# Antibody Fv design against the FtsQ POTRA domain

The starting design is an antibody Fv that sits across two helices and a neighbouring strand of the POTRA domain of FtsQ, a cell division protein from Alcanivorax borkumensis. All structures and all gains or losses in binding described here are computed predictions, with no measurement to confirm them.

Target sequence: YPIRKVGVDGVTDVRRQQQIETALAALVREENYFSVPLEEIYQQSQGLSWVEEVSVRRQWPDTVVLTVEER

Starting design: VH: EVQLQQPGPVLVKPGPSVKISCKASGFTFTDHHMHWVKQSHGKSLEWIGLVIPKSGNTYYNQQFKGKATLTVDTSSSTAYMDLNSLTSEDSAVYYCTRDDKDDGDFDVWGTGTTVTVSS VL: QIVLTQSPALMAASPGEKVTITCSVSSSNVDIDIHWYQQKSETSPKPWIYGTSNLASGVPVRFSGSGSGTSYSLTISSMEAEDAATYYCQQNNFPPHTFGGGTKLEIK

Modelled complex:
């Protein structure tokens, strides 16, 4: 069950969506539903300059979903 | 007027810790993230980490995990950085700075605190 | 981590000369803004240029910023004695946030 999709809720700006994808690319590459490092994804996302709060969850079988509160 | 006030120079021996304050005034403290930056003599600026006043959440540069602890007191509009297990390599000027959510830069810098660790 | 490499590390210019300081970004496929700070001896850094090309409040119009991709620059159209300082580039788009190594600019 490799991770095939990163879903981002709460972000409509294309540039910001691309920044999240760039920031997380290495963390999700070659991971699966059971191995994906949710805490590291949370920490990396929390460090983005325009993020106020983020929550991260897995969605069966192949998706990580971020819910983002922008500043 | 917007200010970040830090204490003056600190001279300490190796081993103990030091806690540096950063008192904000002239703006809404919870509207900004607070960052800390180290400047060693003859070296560039190094980003230590940030703290988010609304939540207390932190993010640290990996190089400073275990060395620095960042906290805030929103009732006094003050950010703090605790440096533990001091060595001569910790001798530097330390700045607090706030970000600008719209412009993206560090738009207000603290007055700087020089920490000198000597035997 | 995004590495910012400034060039030159040290330079001098006579009054009236054009000055260009560069900031190179380690990765070609990242979308970042480059900020610049001016620091004079014994003082805190000052915001100087933000978002690659926007002058901070009070910055003389002889300063400009430009760039895209991996190559960014700060330019002074005509050097003044008061412009002698160290200039740092910086990015806040991707943690850990990083600074360039600085360019010390002296007046001849």
């Amino acid at each position: 069950y490799p991770i095939r999709k990163v879903g981002v809720d709460g972000v409509t700006d294309v540039r910001r969506q691309q920044q999240i994808e760039t920031a997380l690319a290495a963390l999700v590459r070659e991971e699966n539903y059971f191995s994906v490092p949710l805490e590291e994804i949370y920490q990396q996302s929390q460090g983005l300059s325009w993020v106020e709060e983020v929550s991260v969850r897995r969605q069966w079988p192949d998706t990580v979903v971020l819910t983002v509160e922008e500043r | 007027e917007v200010q970040l006030q830090q204490p003056g120079p600190v001279l300490v021996k190796p081993g103990p810790s030091v806690k540096i304050s950063c008192k904000a005034s002239g703006f809404t403290f919870t509207d900004h993230h607070m960052h800390w930056v180290k400047q060693s003599h003859g070296k560039s600026l190094e980003w230590i980490g940030l703290v988010i006043p609304k939540s207390g959440n932190t993010y640290y540069n990996q190089q400073f995990k275990g060395k620095a602890t960042l906290t805030v007191d929103t009732s006094s509009s003050t950010a703090y950085m605790d440096l533990n297990s001091l060595t001569s390599e910790d001798s530097a000027v330390y700045y607090c700075t706030r970000d600008d959510k719209d412009d993206g830069d560090f738009d207000v810098w603290g007055t700087g605190t020089t920490v000198t660790v000597s035997s | 981590q995004i590495v910012l490499t400034q060039s030159p590390a040290l330079m001098a210019a006579s009054p009236g000369e054009k000055v260009t300081i560069t900031c190179s970004v380690s990765s070609s496929n990242v979308d970042i803004d480059i900020h610049w700070y001016q620091q004079k001896s014994e003082t805190s850094p000052k915001p100087w240029i933000y978002g690659t090309s926007n002058l901070a409040s009070g910055v003389p119009v002889r300063f400009s910023g430009s760039g895209s991709g991996t190559s960014y620059s700060l330019t002074i159209s005509s050097m003044e004695a008061e412009d002698a300082a160290t200039y740092y580039c910086q990015q806040n788009n991707f943690p850990p946030h990083t600074f360039g190594g600085g360019t010390k600019l002296e007046i001849k």

HC and LC mark the antibody's heavy and light chains, and residues without either label belong to the target. Numbering is sequential along each chain and follows no antibody scheme.

The light chain covers the first helix: LC Asp31 and LC Asp33 form salt bridges with Arg15, and LC Phe94 rests on Gln19, Thr22 and Ala23. The second helix, Tyr42 to Gly47, meets LC Pro95, HC Ile52, HC Asn57 and HC Tyr59. Beyond it, HC His33 hydrogen-bonds to Glu52, while HC Asp99 and HC Lys101 contact Arg71. The starting design serves as the first running best.

Trial 1. HC K101R + LC I32T is expected to be a much weaker binder than the running best. Before the change, HC Lys101 in CDR-H3 lies against Arg71, and LC Ile32 in CDR-L1 grazes Arg15. The variant has no reliable modelled pose. A bulkier positive group may sit poorly beside Arg71, but either mutation could be responsible, and both are dropped.

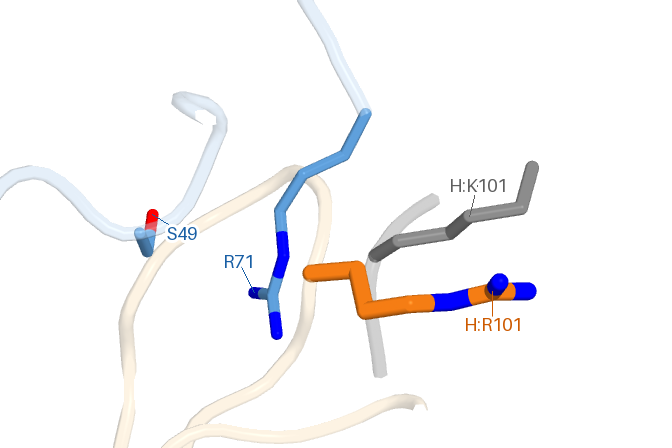
HC K101R near target Ser49 and Arg71, with the old side chain gray, the new one orange and target residues blue. These views use one predicted model apiece and draw its polar contacts as dashes; the text goes by what most predictions agree on, which may be fewer bonds.

Trial 2. With LC P95K + LC H97K, the expectation is a far weaker binder. In CDR-L3, LC Pro95 covers Gly47 and Leu48 and makes a backbone hydrogen bond to Gln44, while LC His97 just reaches Gly47. No dependable pose emerges with the lysines. Two long, charged side chains may be hard to accommodate against this uncharged patch, and neither is kept.

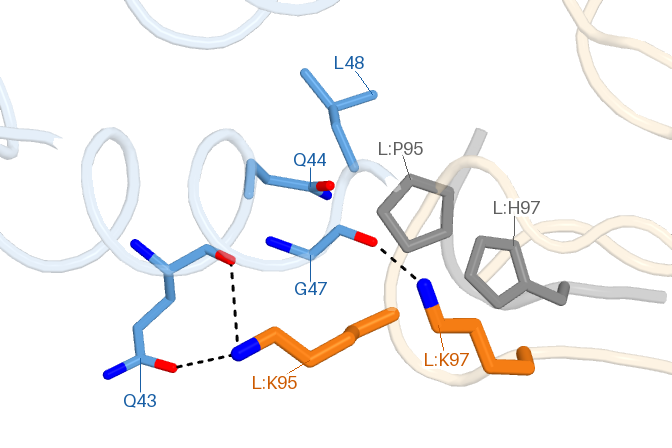
LC P95K + LC H97K with target Gln43, Gln44, Gly47 and Leu48.

Trial 3. LC D33L is expected to give a weaker binder. The CDR-L1 aspartate pairs with Arg15, whereas leucine finds no lasting contact. LC Asp31 loses its own salt bridge to Arg15, and HC Asn57 its hydrogen bond to Gln46. New contacts with Thr22 and Gln19 apparently cannot make up for leaving the arginine without its acidic partners, so LC Asp33 stays.

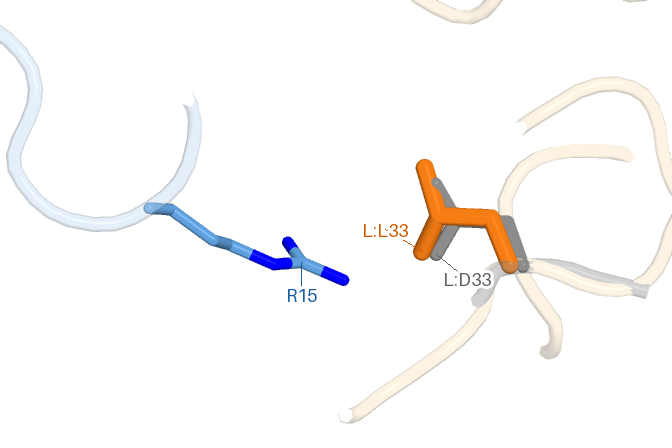
LC D33L beside target Arg15.

Trial 4. LC F94L + LC P95Q is expected to be a much stronger binder. LC Leu94 lies on Ala23 and Gln44, giving up the phenylalanine's contacts with Gln19 and Thr22. LC Gln95 retains the backbone hydrogen bond to Gln44, packs against that residue and adds a bond to the Gln43 backbone, which proline's side chain cannot make.

The pose also shifts. HC His33 leaves Glu52 and Arg71 for the Gly47 backbone, HC Thr30 and HC Asp31 gain backbone bonds to Arg71, and HC Ile52 comes off Gln46. The gain cannot be assigned to one mutation, and the pair becomes the running best.

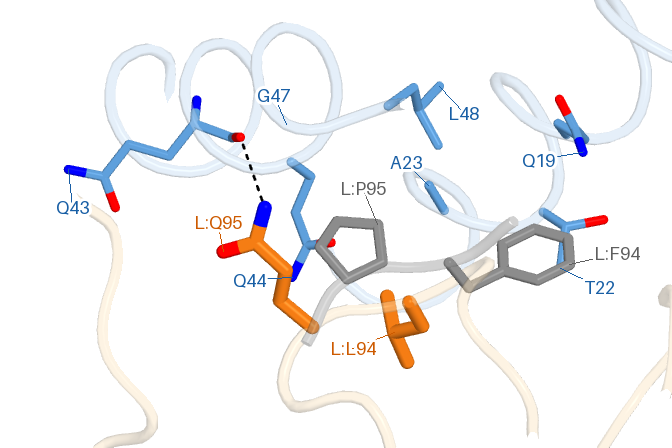
LC F94L + LC P95Q with target Gln19, Thr22, Ala23, Gln43, Gln44, Gly47 and Leu48.

Trial 5. A far weaker binder is expected from HC K101A + LC Q95N, which has no trustworthy pose. Asparagine is one carbon shorter than LC Gln95 and may fall short of the Gln43 backbone. HC Lys101 now bonds to Ser49 through its backbone, which alanine could also do in principle. The two effects are not separated, and the running best stands.

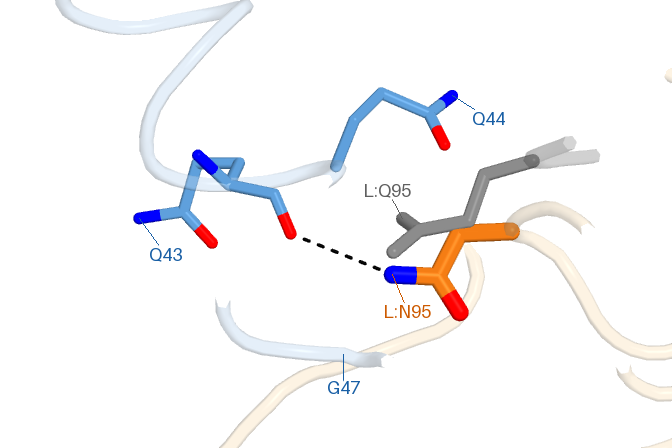
LC Q95N with target Gln43, Gln44 and Gly47.

Trial 6. LC L94S is expected to be a weaker binder than the running best. Leucine fits against Ala23 and Gln44, but serine hardly reaches either. This single mutation suggests that the position needs enough nonpolar bulk to span the two helices. Leucine is retained.

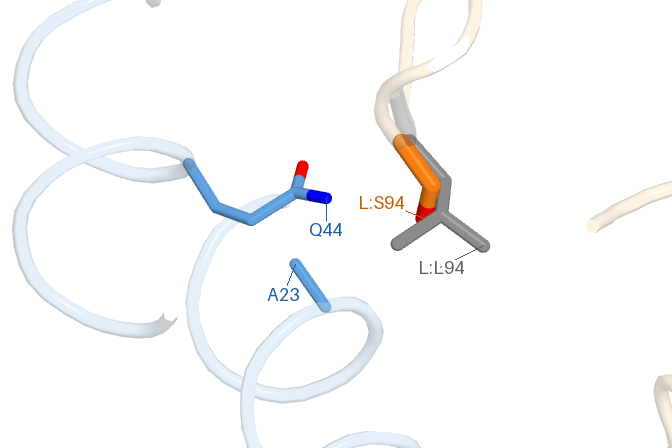
LC L94S with target Ala23 and Gln44.

Trial 7. HC K54N + LC N29H is expected to make a much weaker binder. HC Lys54 in CDR-H2 forms a salt bridge with Glu52, which the shorter, neutral asparagine only brushes. LC His29 loses the asparagine's marginal contact with Arg29, and HC Lys101 gains contact with Arg71. The missing charge pair is the likelier cause, though it is not tested alone. Both mutations are discarded.

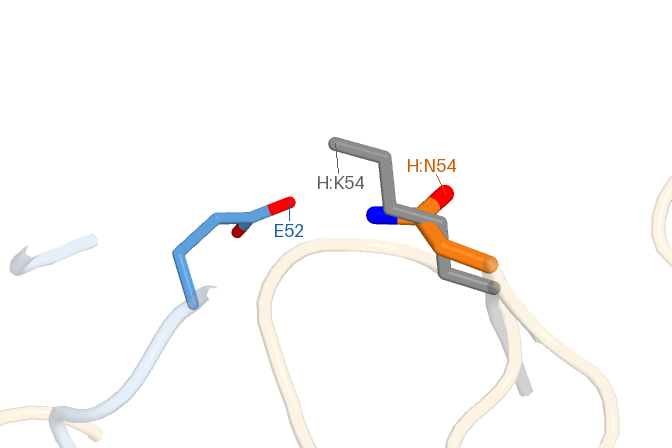
HC K54N beside target Glu52.

Trial 8. For HC K54A + LC L94F, a much weaker binder is expected, and the pose is too uncertain to read contacts from. Alanine cannot supply the salt bridge to Glu52, and phenylalanine puts a larger group where leucine meets Ala23 and Gln44. Together with trial 7, this points toward a need for HC Lys54, without proving it. The running best is unchanged.

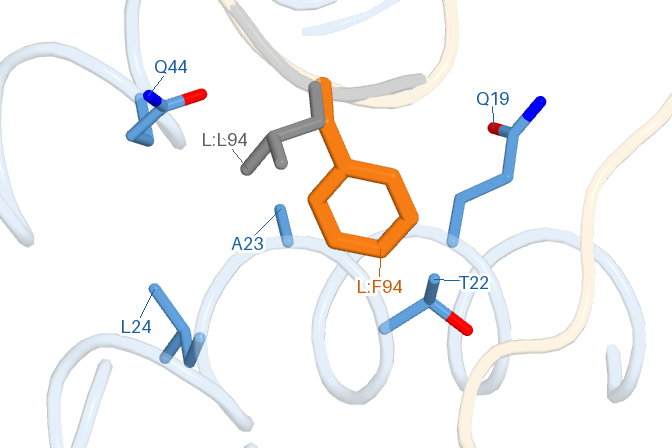
LC L94F, with the variant laid onto the earlier design's pose, among target Gln19, Thr22, Ala23, Leu24 and Gln44.

Trial 9. HC S55R is expected to be a stronger binder. The CDR-H2 serine has no stable contact with the target. Arginine reaches across to form a salt bridge with Glu53, hydrogen-bond to Tyr42 and lie along Gln46, and HC Ile52 regains its contact with Gln46. Length and positive charge both seem to suit this acidic edge, where HC Lys54 already pairs with Glu52. The mutation joins the running best.

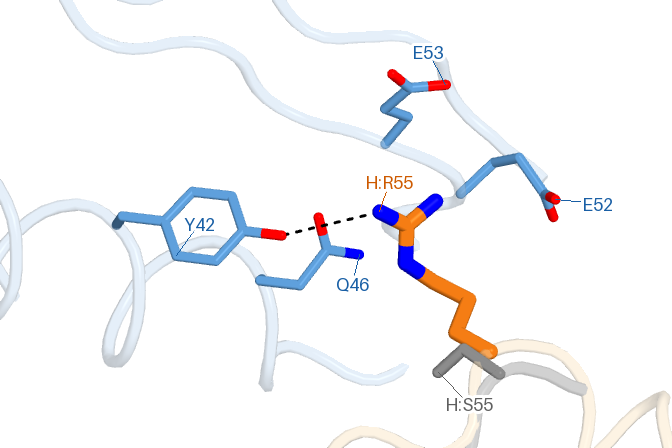
HC S55R with target Tyr42, Gln46, Glu52 and Glu53.

Trial 10. The pair HC K101H + LC L94F is expected to yield a weaker binder. HC His101 preserves the lysine's contacts with Ser49 and Arg71 but loses a backbone-to-backbone hydrogen bond with Trp50. LC Phe94 rests on Ala23, as the leucine does. Elsewhere, HC Arg55 loses its bond to Tyr42 and LC Asn93 comes away from Gln19. These scattered losses may explain the decline but do not identify the mutation behind it. Neither is carried forward.

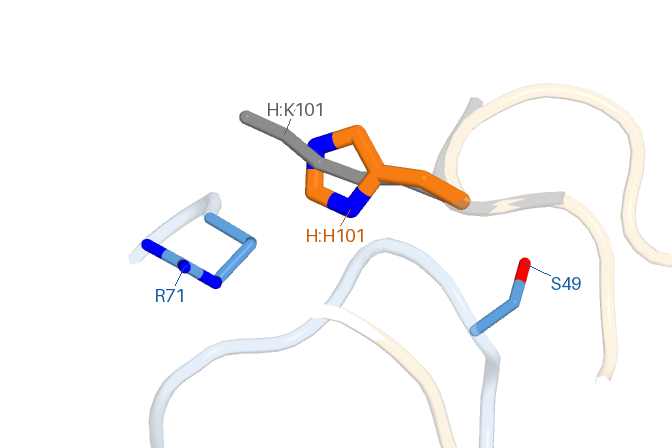
HC K101H with target Ser49 and Arg71.

Trial 11. LC D31L + LC L94F is expected to be a stronger binder. In this pose LC Asp31 offers only a backbone hydrogen bond to Gln18. Leucine instead lies along Arg15, Gln18, Gln19 and Thr22, with a backbone bond to Thr22, while LC Phe94 extends from Ala23 to Leu27 and Gln44.

LC Val30 also gains Ala23, and LC Ile32 makes a backbone bond to Arg15. HC Asp102 trades its salt bridge with Arg16 for a backbone bond, and LC Asn93 loses its packing and its bond to the Gln19 backbone. Broader nonpolar coverage of the first helix plausibly outweighs the losses. Both mutations enter the running best, so the declines in trials 8 and 10 do not reflect a general intolerance of LC Phe94.

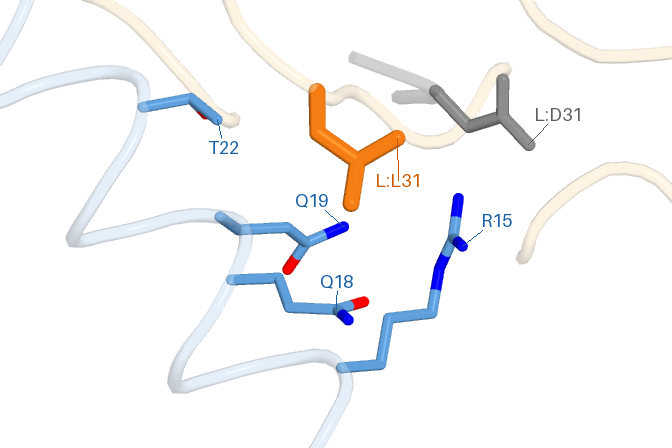
LC D31L with target Arg15, Gln18, Gln19 and Thr22.

Trial 12. LC V30Y is expected to be about as strong a binder as the running best. The CDR-L1 valine touches Ala23, whereas tyrosine reaches Ala26, a turn further along the helix, and LC Leu31 loses its backbone bond to Thr22. The larger ring seems to move a contact without improving the fit, and valine stays.

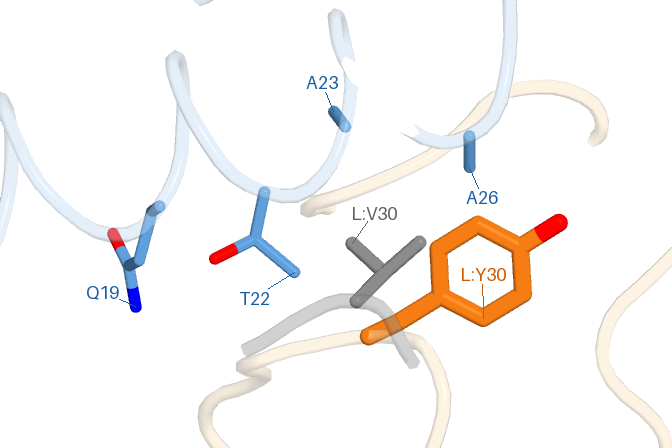
LC V30Y with target Gln19, Thr22, Ala23 and Ala26.

Trial 13. A much weaker binder is expected of HC R55H + LC F94N. HC His55 only skims Gln46 and loses the arginine's bonds to Tyr42 and Glu53. LC Asn94 touches Ala23 and bonds to its backbone, but no longer reaches Leu27 or Gln44. HC Tyr59 leaves Gly47 and LC Val30 leaves Ala23, although HC Asp102 recovers its salt bridge to Arg16 in place of the backbone bond. Trials 6 and 9 suggest that both mutations could contribute, and neither is adopted.

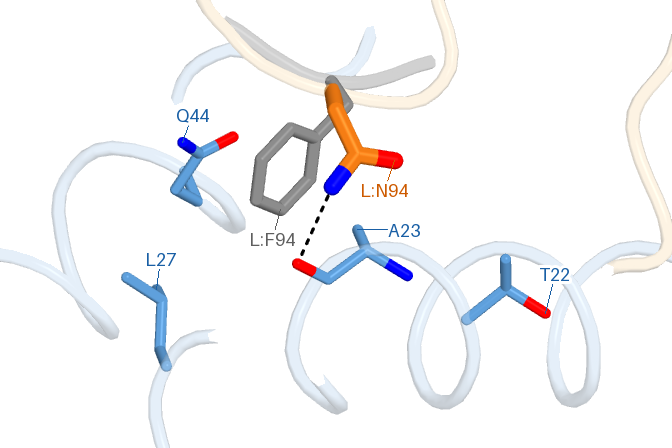
LC F94N with target Thr22, Ala23, Leu27 and Gln44.

Trial 14. HC D102G is expected to produce a weaker binder. The backbone hydrogen bond from this CDR-H3 position to Arg16 survives, and the only contact lost is between HC Tyr59 and Gly47. The contacts therefore explain little. Glycine may loosen the loop, or the negative charge near Arg16 may be missed. The aspartate remains.

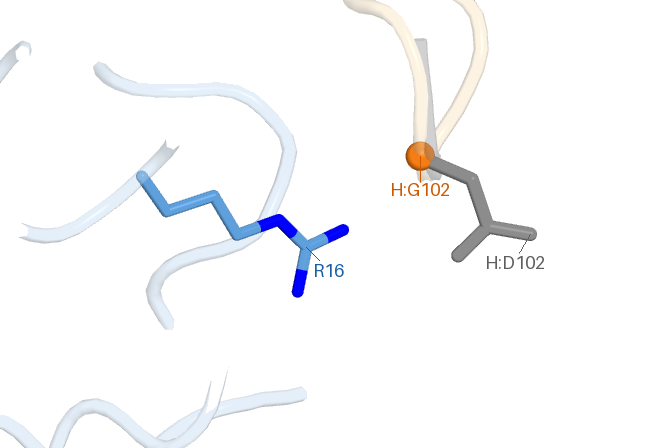
HC D102G beside target Arg16.

Trial 15. HC H33Y is expected to be a far weaker binder. The CDR-H1 histidine sits against Gly47 and hydrogen-bonds to its backbone, and with tyrosine no convincing pose is found. The longer side chain may not fit so close to the target's main chain. Histidine is kept.

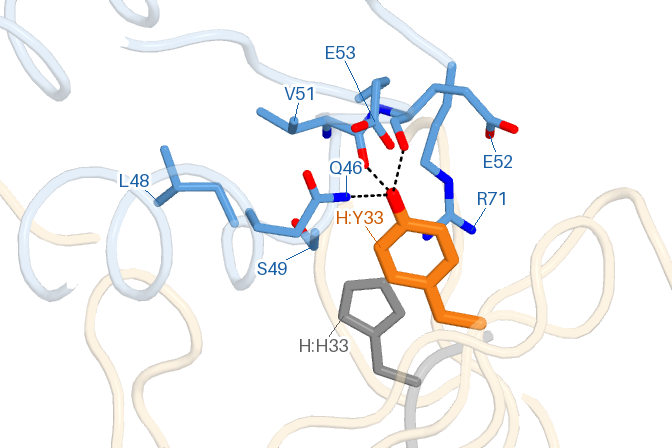
HC H33Y with target Gln46, Leu48, Ser49, Val51, Glu52, Glu53 and Arg71.

The best design overall comes from trial 11. It is expected to be a much stronger binder than the starting design, and its interface is predicted with confidence. It carries HC S55R + LC D31L + LC P95Q, with LC position 94 back at its original phenylalanine.

Final design: VH: EVQLQQPGPVLVKPGPSVKISCKASGFTFTDHHMHWVKQSHGKSLEWIGLVIPKRGNTYYNQQFKGKATLTVDTSSSTAYMDLNSLTSEDSAVYYCTRDDKDDGDFDVWGTGTTVTVSS VL: QIVLTQSPALMAASPGEKVTITCSVSSSNVLIDIHWYQQKSETSPKPWIYGTSNLASGVPVRFSGSGSGTSYSLTISSMEAEDAATYYCQQNNFQPHTFGGGTKLEIK

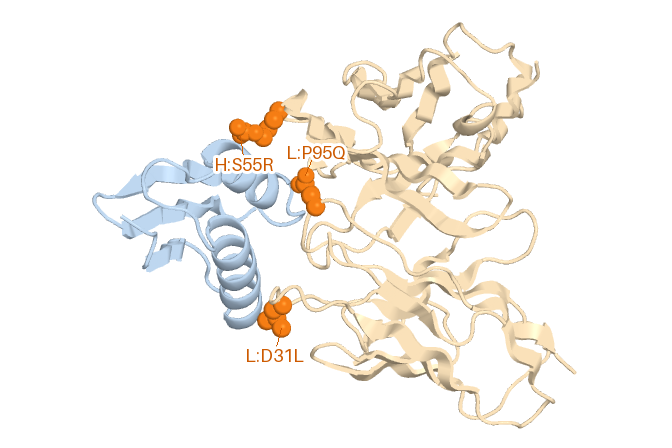
The whole final complex, with the target pale blue, the binder pale orange and side chains that differ from the start shown as orange spheres.

For this target, the predictions favor nonpolar coverage of the first helix, hydrogen bonds to the second, and complementary charges on either side. LC Leu31 covers the stretch from Arg15 to Thr22, and a large nonpolar residue at LC position 94 spans Ala23 and Gln44. At the second helix, LC Gln95 and HC His33 bond to the backbone of Gln43 and Gly47. Long, positive side chains at HC positions 54 and 55 meet Glu52 and Glu53, while LC Asp33 pairs with Arg15.

The predictions argue against removing those charges, placing a small polar residue at LC position 94, or putting tyrosine at HC position 33 or glycine at HC position 102. Extra bulk at LC position 30 brings no predicted benefit. HC Lys101, whose backbone bonds to Ser49, also seems worth keeping, though the evidence for it, as for HC Lys54, LC Leu31 and LC Gln95, comes only from paired mutations.